# Substitutions in a nanobody against a SleB domain protein

The target is a cell wall hydrolase SleB domain-containing protein from Hyphomicrobiales, possibly just one domain of it. The site is mostly loops, with contributions from helices and a strand.

Target sequence: MTGAYTTGNVVAASDKELWCLATAIYFEARGESYRGQVAVAQVVLNRVKDHRYPDTICGVVYQNQHRRNACQFSFACDGIPEVINDRTSWAQAQDIAAKFTNGELYLTEVADSTHYHATYVSPAWAPRMEKVTQIGLHVFYKFKRGWLFG

Starting nanobody: QVQLQESGGGLVQAGGSLRLSCAASGRNFNRITMGWFRQAPGKEREFVAAIEWVRGITYDADSVKGRFAISRDNAKNTVYLQMNSLKPEDTAVYYCAAEVEDLSVGFGGLEDYWGQGTQVTVSS

Structure prediction before any mutation:
């Protein structure tokens, strides 16, 4: 059995930060299992802790939104109004965001993953990173020790 | 994809200074880390200095610490290497390198790109 939930660290998060995390979960993972949605939340928070990325949740989720076609999450820059039409999925995204930042949810199998791709794609970058786990239709990765600049 | 354009290399006397520049261009990428490696004839390519784009954290190889300083200009998409107190052993081809994210896929992954190199020659 993989994917057991454990307790994680509490992350102080404003209402705005919680909204940003819930937005990422909703638009990136609402069709995934509960565990898949928690995994996306964990990737976002792992990036916040990683010095390569912005140090806020909103900063990570909307990174480069002012640059055309350069956003980390496509929904942030696709030019389509982001409308929350599925209130059940939204409520779940908000609940996961709150629980994750309160330290109630953590996936040991996802660990410090910062990247993922769908199982049915083969990105050129994947062999250059360390595969960590698969949850549903997503494969999760982290930086290799000794990547280009160490 | 991403192109890296180096400039600023040349011939300089020992004790002198040079400033290398590396401009990144392309579409659908986010810079993670940019920096410099160097390779002297008959030697393996070695790390010189790097800067993490978002927070500006810098790293220097021990051999250049205190003499070289890396910096960036976000508006120009350019990283700089200020080389002071140059020594003949700093003679090498200097390569700009970048770790970038491919933004054409959701939570994209890292790719690395290299410039063509610029010669730095330090004479006695």

All structures and binding changes here were computed, not measured. Numbering runs sequentially along each chain, without an antibody scheme. Each trial modified the current lead, and its substitutions were kept only if predicted binding improved.

## Trial 1: Glu52 to Ile, Glu101 to Asp, Leu110 to Tyr

These substitutions fell in CDR2 (52) and CDR3 (101, 110) of a nanobody that could not be reliably placed on the target. They were predicted to make it bind far better, and the variant became the current lead. Ile52 met target His51, Asp101 hydrogen-bonded to target Tyr53, Gln72 and His115, and Tyr110 lay against target Arg128, Met129, Phe143 and Trp147. Polar anchoring and a broad aromatic contact probably worked together.

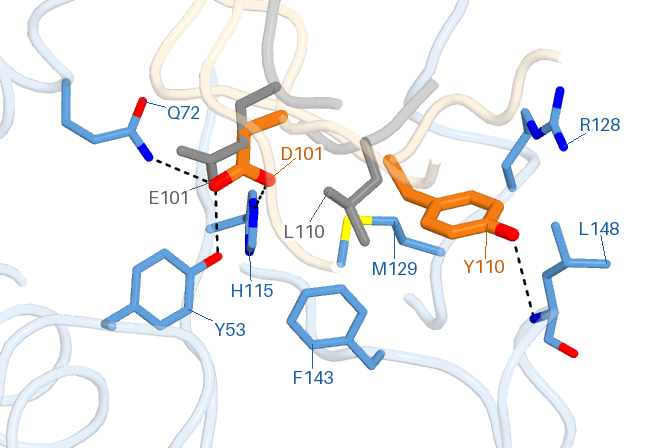
Glu101 to Asp and Leu110 to Tyr near target Tyr53, His115 and Phe143, with old side chains gray, new ones orange and target residues blue. Here and below, any dashes link polar atoms that lie close in one sampled model; the description keeps to bonds found in a majority of the models.

## Trial 2: Thr33 to Asp, Leu103 to Tyr

Thr33 in CDR1 had touched target Phe149, and Leu103 in CDR3 target Ala70, Cys71 and Gln72. For this pair, predicted binding was lower. The pose shifted, and although Asp33 hydrogen-bonded to target Trp147, Tyr103 found no lasting partner. Its ring may have been too bulky.

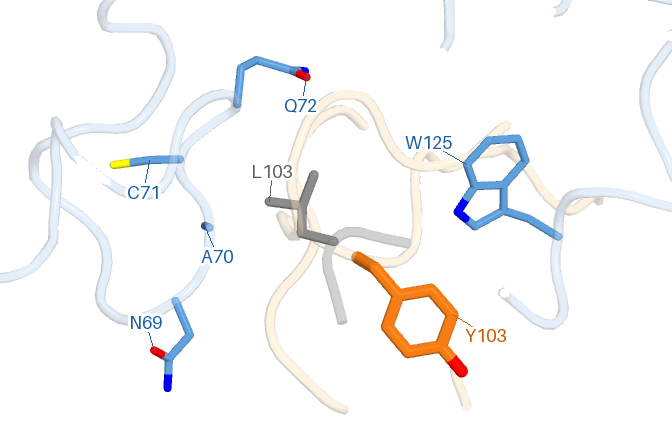
Leu103 to Tyr beside target Ala70, Cys71 and Gln72.

## Trial 3: Thr33 to Ile, Arg55 to Asn, Ile57 to Arg

Thr33 had contacted target Phe149. In CDR2, Arg55 had hydrogen-bonded to the target backbone at Val48, Asp50 and Tyr53, while Ile57 touched target His51. The modelled complex bound less tightly than the current lead. Ile33 added target Trp147, but Asn55 only grazed target His51 and Arg57 disengaged. Asparagine was probably too short to replace arginine's bonds.

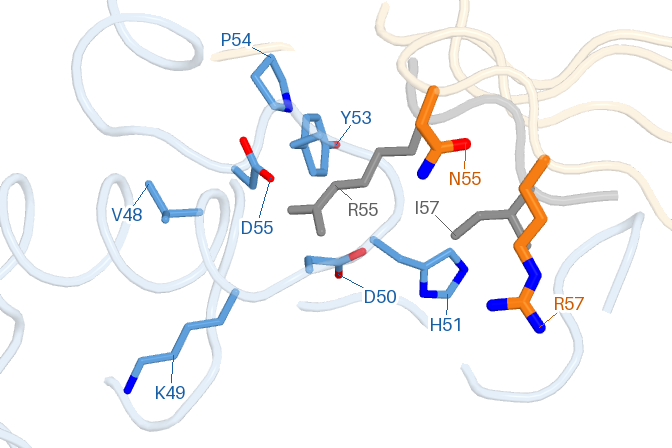
Arg55 to Asn and Ile57 to Arg near target Val48, Asp50, His51 and Tyr53.

## Trial 4: Asn30 to Lys, Glu99 to Tyr

Asn30 in CDR1 had hydrogen-bonded to target Asn64 and Ala70. Glu99 in CDR3 had lain along target Trp147, Leu148 and Phe149, bonding to the backbone. With these substitutions, predicted binding came out far weaker. No reliable pose remained, perhaps because two sets of hydrogen bonds were disturbed together.

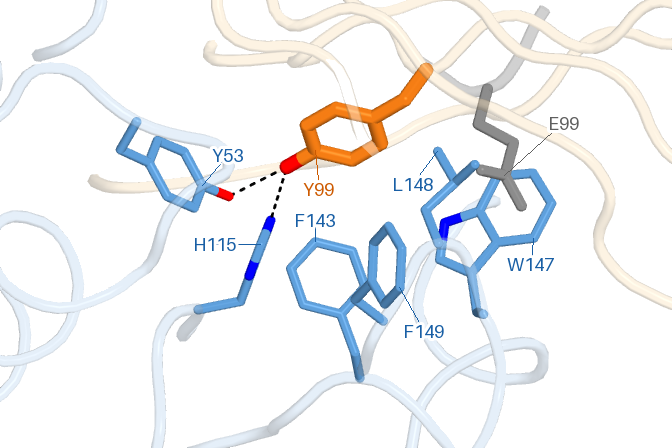
Glu99 to Tyr beside target Trp147, Leu148 and Phe149.

## Trial 5: Ile57 to Val, Asp101 to His

Ile57 had touched target His51, and Asp101 had bonded to target Tyr53, Gln72 and His115. The model suggested that the pair left affinity far lower. The nanobody's placement became uncertain. Replacing a compact carboxylate with a ring seemed the likelier cause, though neither substitution was tested alone.

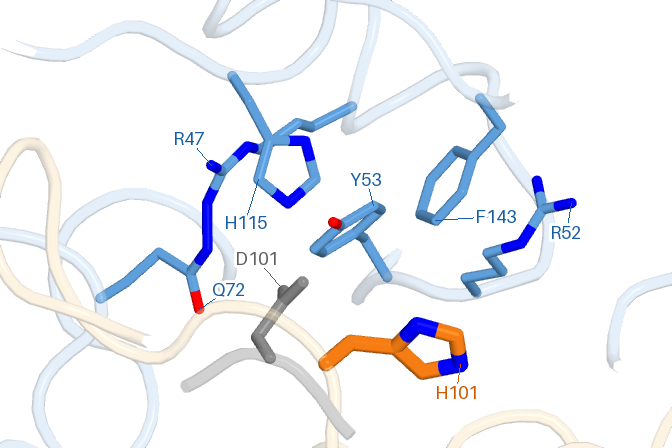
Asp101 to His near target Tyr53, Gln72 and His115.

## Trial 6: Ile57 to Pro, Gly108 to Asp, Tyr110 to Ala

Ile57 had met target His51, Gly108 in CDR3 had brushed target Gln72, His115 and Trp125, and Tyr110 had covered the patch around target Phe143. The substitutions were predicted to make the nanobody bind far worse, with no dependable pose. Proline's rigidity, aspartate's charge or the missing ring could each have contributed.

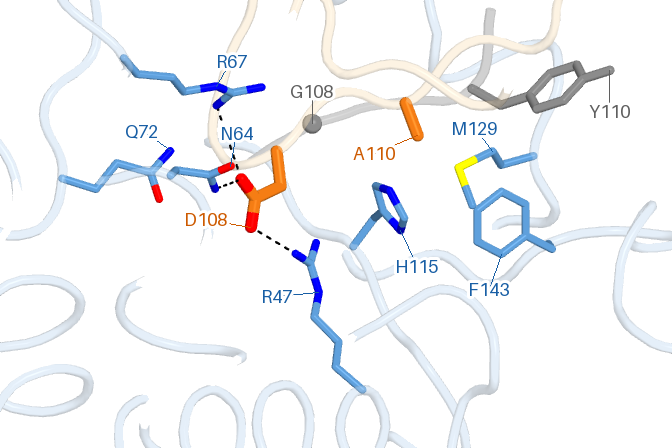
Tyr110 to Ala and Gly108 to Asp near target His115, Met129 and Phe143.

## Trial 7: Ala97 to Leu, Gly108 to Asp

Ala97, at the base of CDR3, had touched target Phe149, while Gly108 skimmed the surface near target His115. For this variant, computed binding was far lower, and its position was unresolved. Both substitutions enlarged small residues, suggesting that at least one lacked room.

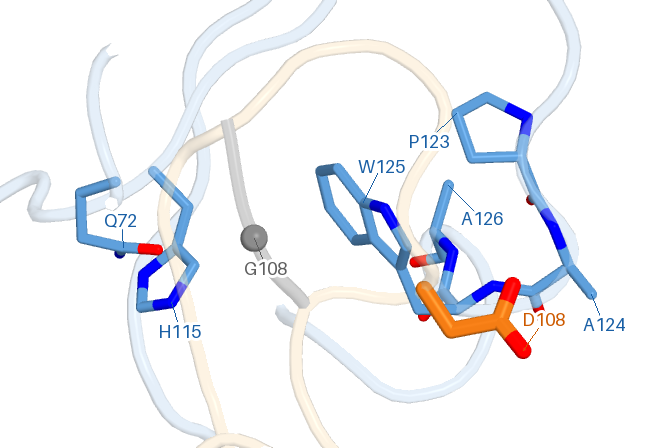
Gly108 to Asp near target Gln72, His115 and Trp125, with the variant laid onto the earlier design's pose.

## Trial 8: Val54 to Met, Tyr110 to Trp

Val54 in CDR2 had rested against target Tyr53 and Pro54, and Tyr110 against target Arg128, Met129, Phe143 and Trp147. The complex was predicted to bind less tightly than the current lead. Met54 added target Arg52, but Trp110 lost target Trp147, and binder Asp101 lost its bond to target Gln72. The larger ring may have seated CDR3 less well.

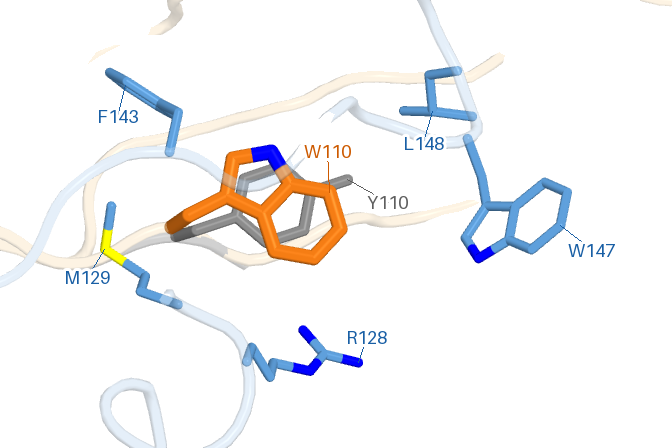
Tyr110 to Trp near target Arg128, Met129, Phe143 and Trp147.

## Trial 9: Asn28 to Tyr, Asn30 to Ser

In CDR1, Asn28 had grazed target Asn69, and Asn30 had bonded to target Asn64 and Ala70. With this pair, modelled binding came out stronger, giving a new lead. Tyr28 lay against target Asn69 with a hydrogen bond between their backbones, Ser30 bonded to target Gln63 and Asn64, and the backbone of binder Phe29 engaged target Arg67. The two loops apparently fitted more closely.

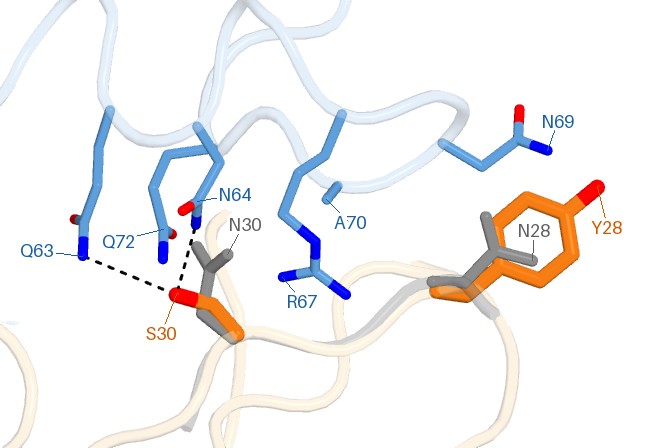
Asn30 to Ser and Asn28 to Tyr beside target Gln63, Asn64 and Asn69.

## Trial 10: Arg27 to Glu, Ala50 to Ser, Glu99 to Phe

Arg27 in CDR1 had brushed target Asn69, Ala50 in CDR2 had touched target Phe149, and Glu99 had lain along target Trp147 through Phe149. The model put affinity far lower than before. Glu27 had no stable partner, Ser50 made only glancing contact, Phe99 retained just target Trp147, and binder Tyr28 left target Asn69. A hydroxyl at 50 may have suited its greasy surroundings poorly.

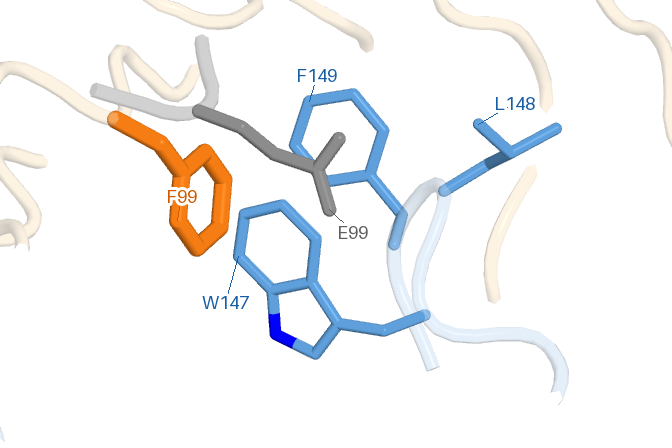
Glu99 to Phe near target Trp147, Leu148 and Phe149.

## Trial 11: Arg27 to Glu, Thr33 to Val, Glu99 to Phe

Arg27 had been close to target Asn69, Thr33 against target Phe149, and Glu99 along target Trp147 through Phe149. These substitutions were predicted to make the nanobody bind better, and all were kept. Glu27 formed a salt bridge with target Arg68, Val33 still touched target Phe149, and Phe99 met target Leu148. The difference from trial 10 lay in having Val33 and Ala50, suggesting that this patch preferred methyl groups to hydroxyls at one or both positions.

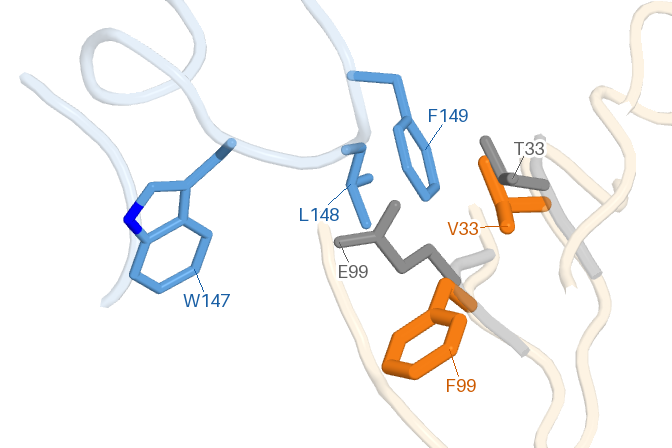
Glu99 to Phe and Thr33 to Val beside target Leu148 and Phe149.

## Trial 12: Arg31 to Ile, Leu103 to Val

Arg31 in CDR1 had sat near the similarly charged target Arg67, and Leu103 against target Ala70, Cys71 and Gln72. For this pair, predicted binding was higher, and the variant became the current lead. Ile31 had no persistent contact, Val103 kept leucine's partners, and binder Asp102 met target Trp125. Relief of charge repulsion was a plausible reason, although valine may also have fitted better.

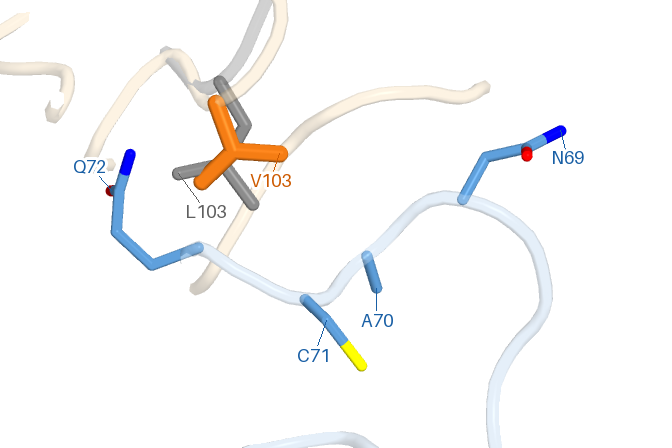
Leu103 to Val beside target Ala70, Cys71 and Gln72.

## Trial 13: Phe99 to Ile, Val103 to Leu, Tyr110 to Thr

Phe99 had touched target Leu148, Val103 target Ala70 through Gln72, and Tyr110 a broad patch around target Phe143. The modelled complex bound far less tightly than the current lead. Ile99 added target Trp147 and Leu103 kept its neighbors, but Thr110 no longer reached target Arg128, Trp147 or Leu148. That lost coverage probably mattered most.

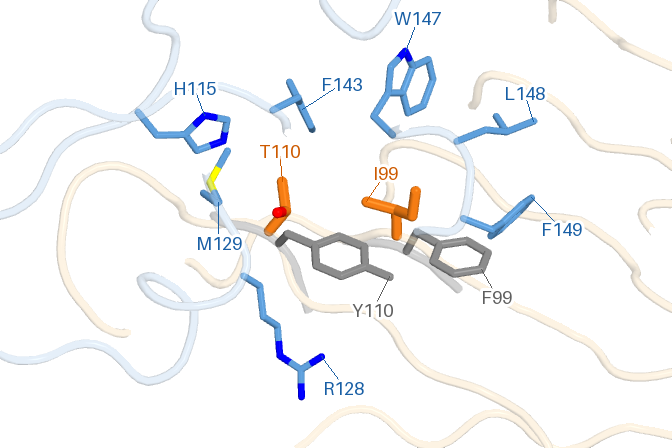
Tyr110 to Thr and Phe99 to Ile near target Met129, Phe143, Trp147 and Leu148.

## Trial 14: Tyr28 to Asn, Ile52 to Val, Val103 to Leu

Tyr28 had rested on target Asn69, Ile52 on target His51, Arg52 and Phe149, and Val103 on target Ala70 through Gln72. With these substitutions, computed binding came out weaker. Leu103 kept the same partners, but Asn28 retained only the backbone bond and Val52 fell short of target Phe149. The two smaller side chains likely buried less surface.

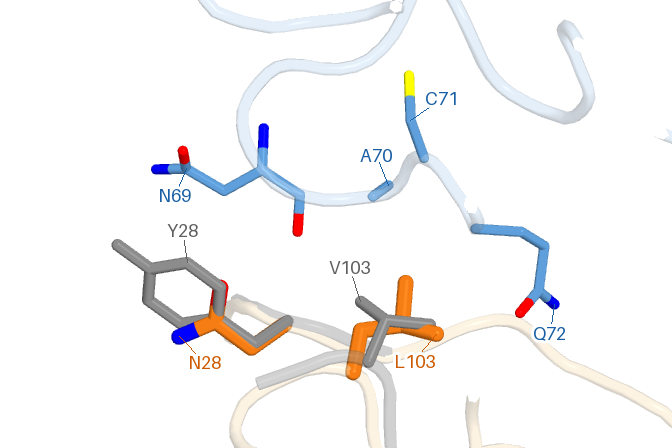
Val103 to Leu and Tyr28 to Asn near target Asn69, Ala70, Cys71 and Gln72.

## Trial 15: Ile32 to Gly, Phe107 to Leu

Ile32 in CDR1 had contacted target Arg52, Phe143 and Leu148. Phe107 in CDR3 had nestled among target Val43, Arg47, Gln72, Phe73 and Tyr116. The model suggested that the pair lowered affinity. Gly32 disengaged, Leu107 missed target Val43, and binder Asp101 lost a salt bridge to target Arg47. Both substitutions probably left space unfilled.

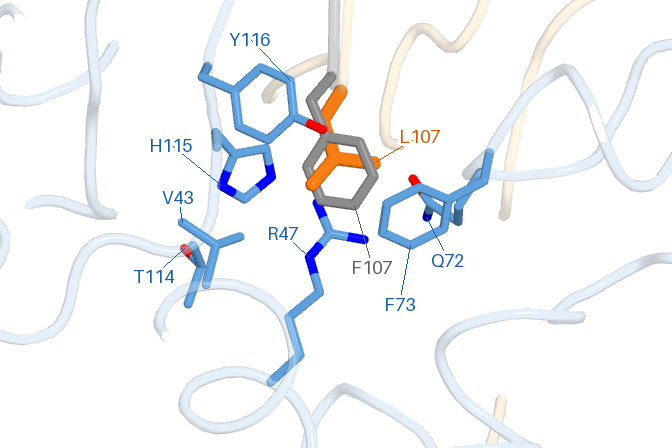
Phe107 to Leu among target Val43, Arg47, Phe73 and Tyr116.

## Trial 16: Phe29 to Val, Val103 to Thr

The backbone of Phe29 in CDR1 had bonded to target Arg67, and Val103 had touched target Ala70 through Gln72. These substitutions were predicted to make the nanobody bind worse. Val29 lost that bond, while Thr103 kept valine's contacts and added a bond to the backbone of target Asn69. The phenyl ring may have helped shape CDR1, though the contacts alone did not settle the cause.

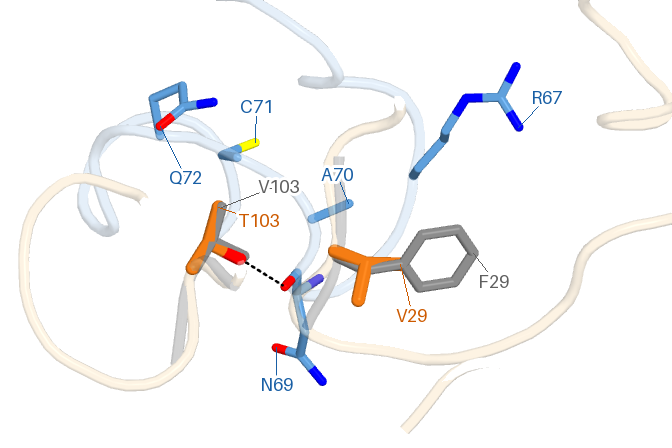
Val103 to Thr and Phe29 to Val near target Arg67, Asn69 and Ala70.

## Trial 17: Ile52 to Pro, Gly109 to Leu

Ile52 had spanned target His51, Arg52 and Phe149, while Gly109 in CDR3 had brushed target His115, Trp125 and Met129. For this pair, predicted binding was far lower, and no trustworthy pose emerged. Proline may have distorted CDR2, or leucine may have crowded CDR3.

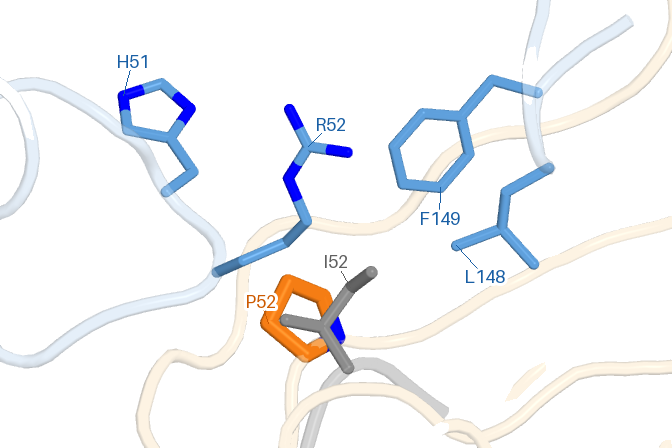
Ile52 to Pro near target His51, Arg52 and Phe149.

## What the target wants from a binder

The best design came from trial 12 and carried the substitutions of trials 1, 9, 11 and 12. It had a confidently modelled interface and was predicted to bind far better than the starting nanobody.

Its sequence: QVQLQESGGGLVQAGGSLRLSCAASGEYFSIIVMGWFRQAPGKEREFVAAIIWVRGITYDADSVKGRFAISRDNAKNTVYLQMNSLKPEDTAVYYCAAFVDDVSVGFGGYEDYWGQGTQVTVSS

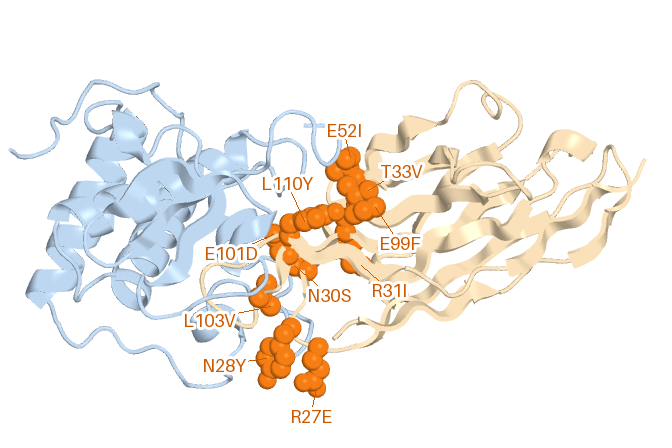
The whole final complex, with the target pale blue, the binder pale orange and side chains that differ from the start as orange spheres.

Because substitutions came in groups, preferences at single positions remain inferences. The predictions favored a CDR3 with Asp101 beside target Arg47, Tyr53 and His115, Phe107 reaching target Val43, and Tyr110 covering the patch around target Phe143. They also favored a compact nonpolar residue at binder position 103 and glycines at 108 and 109.

Around target Leu148 and Phe149, they favored the nonpolar binder residues Ile32, Val33, Ala50, Ile52 and Phe99. Polar contacts completed the interface, with binder Arg55 bonding to the backbone around target Asp50, and binder Tyr28, Phe29 and Ser30 following the target loop from Gln63 to Asn69.

The predictions argued against positive charge near target Arg67, prolines at binder positions 52 and 57, larger replacements for the two glycines, and trimming the side chains at binder positions 55, 107 and 110.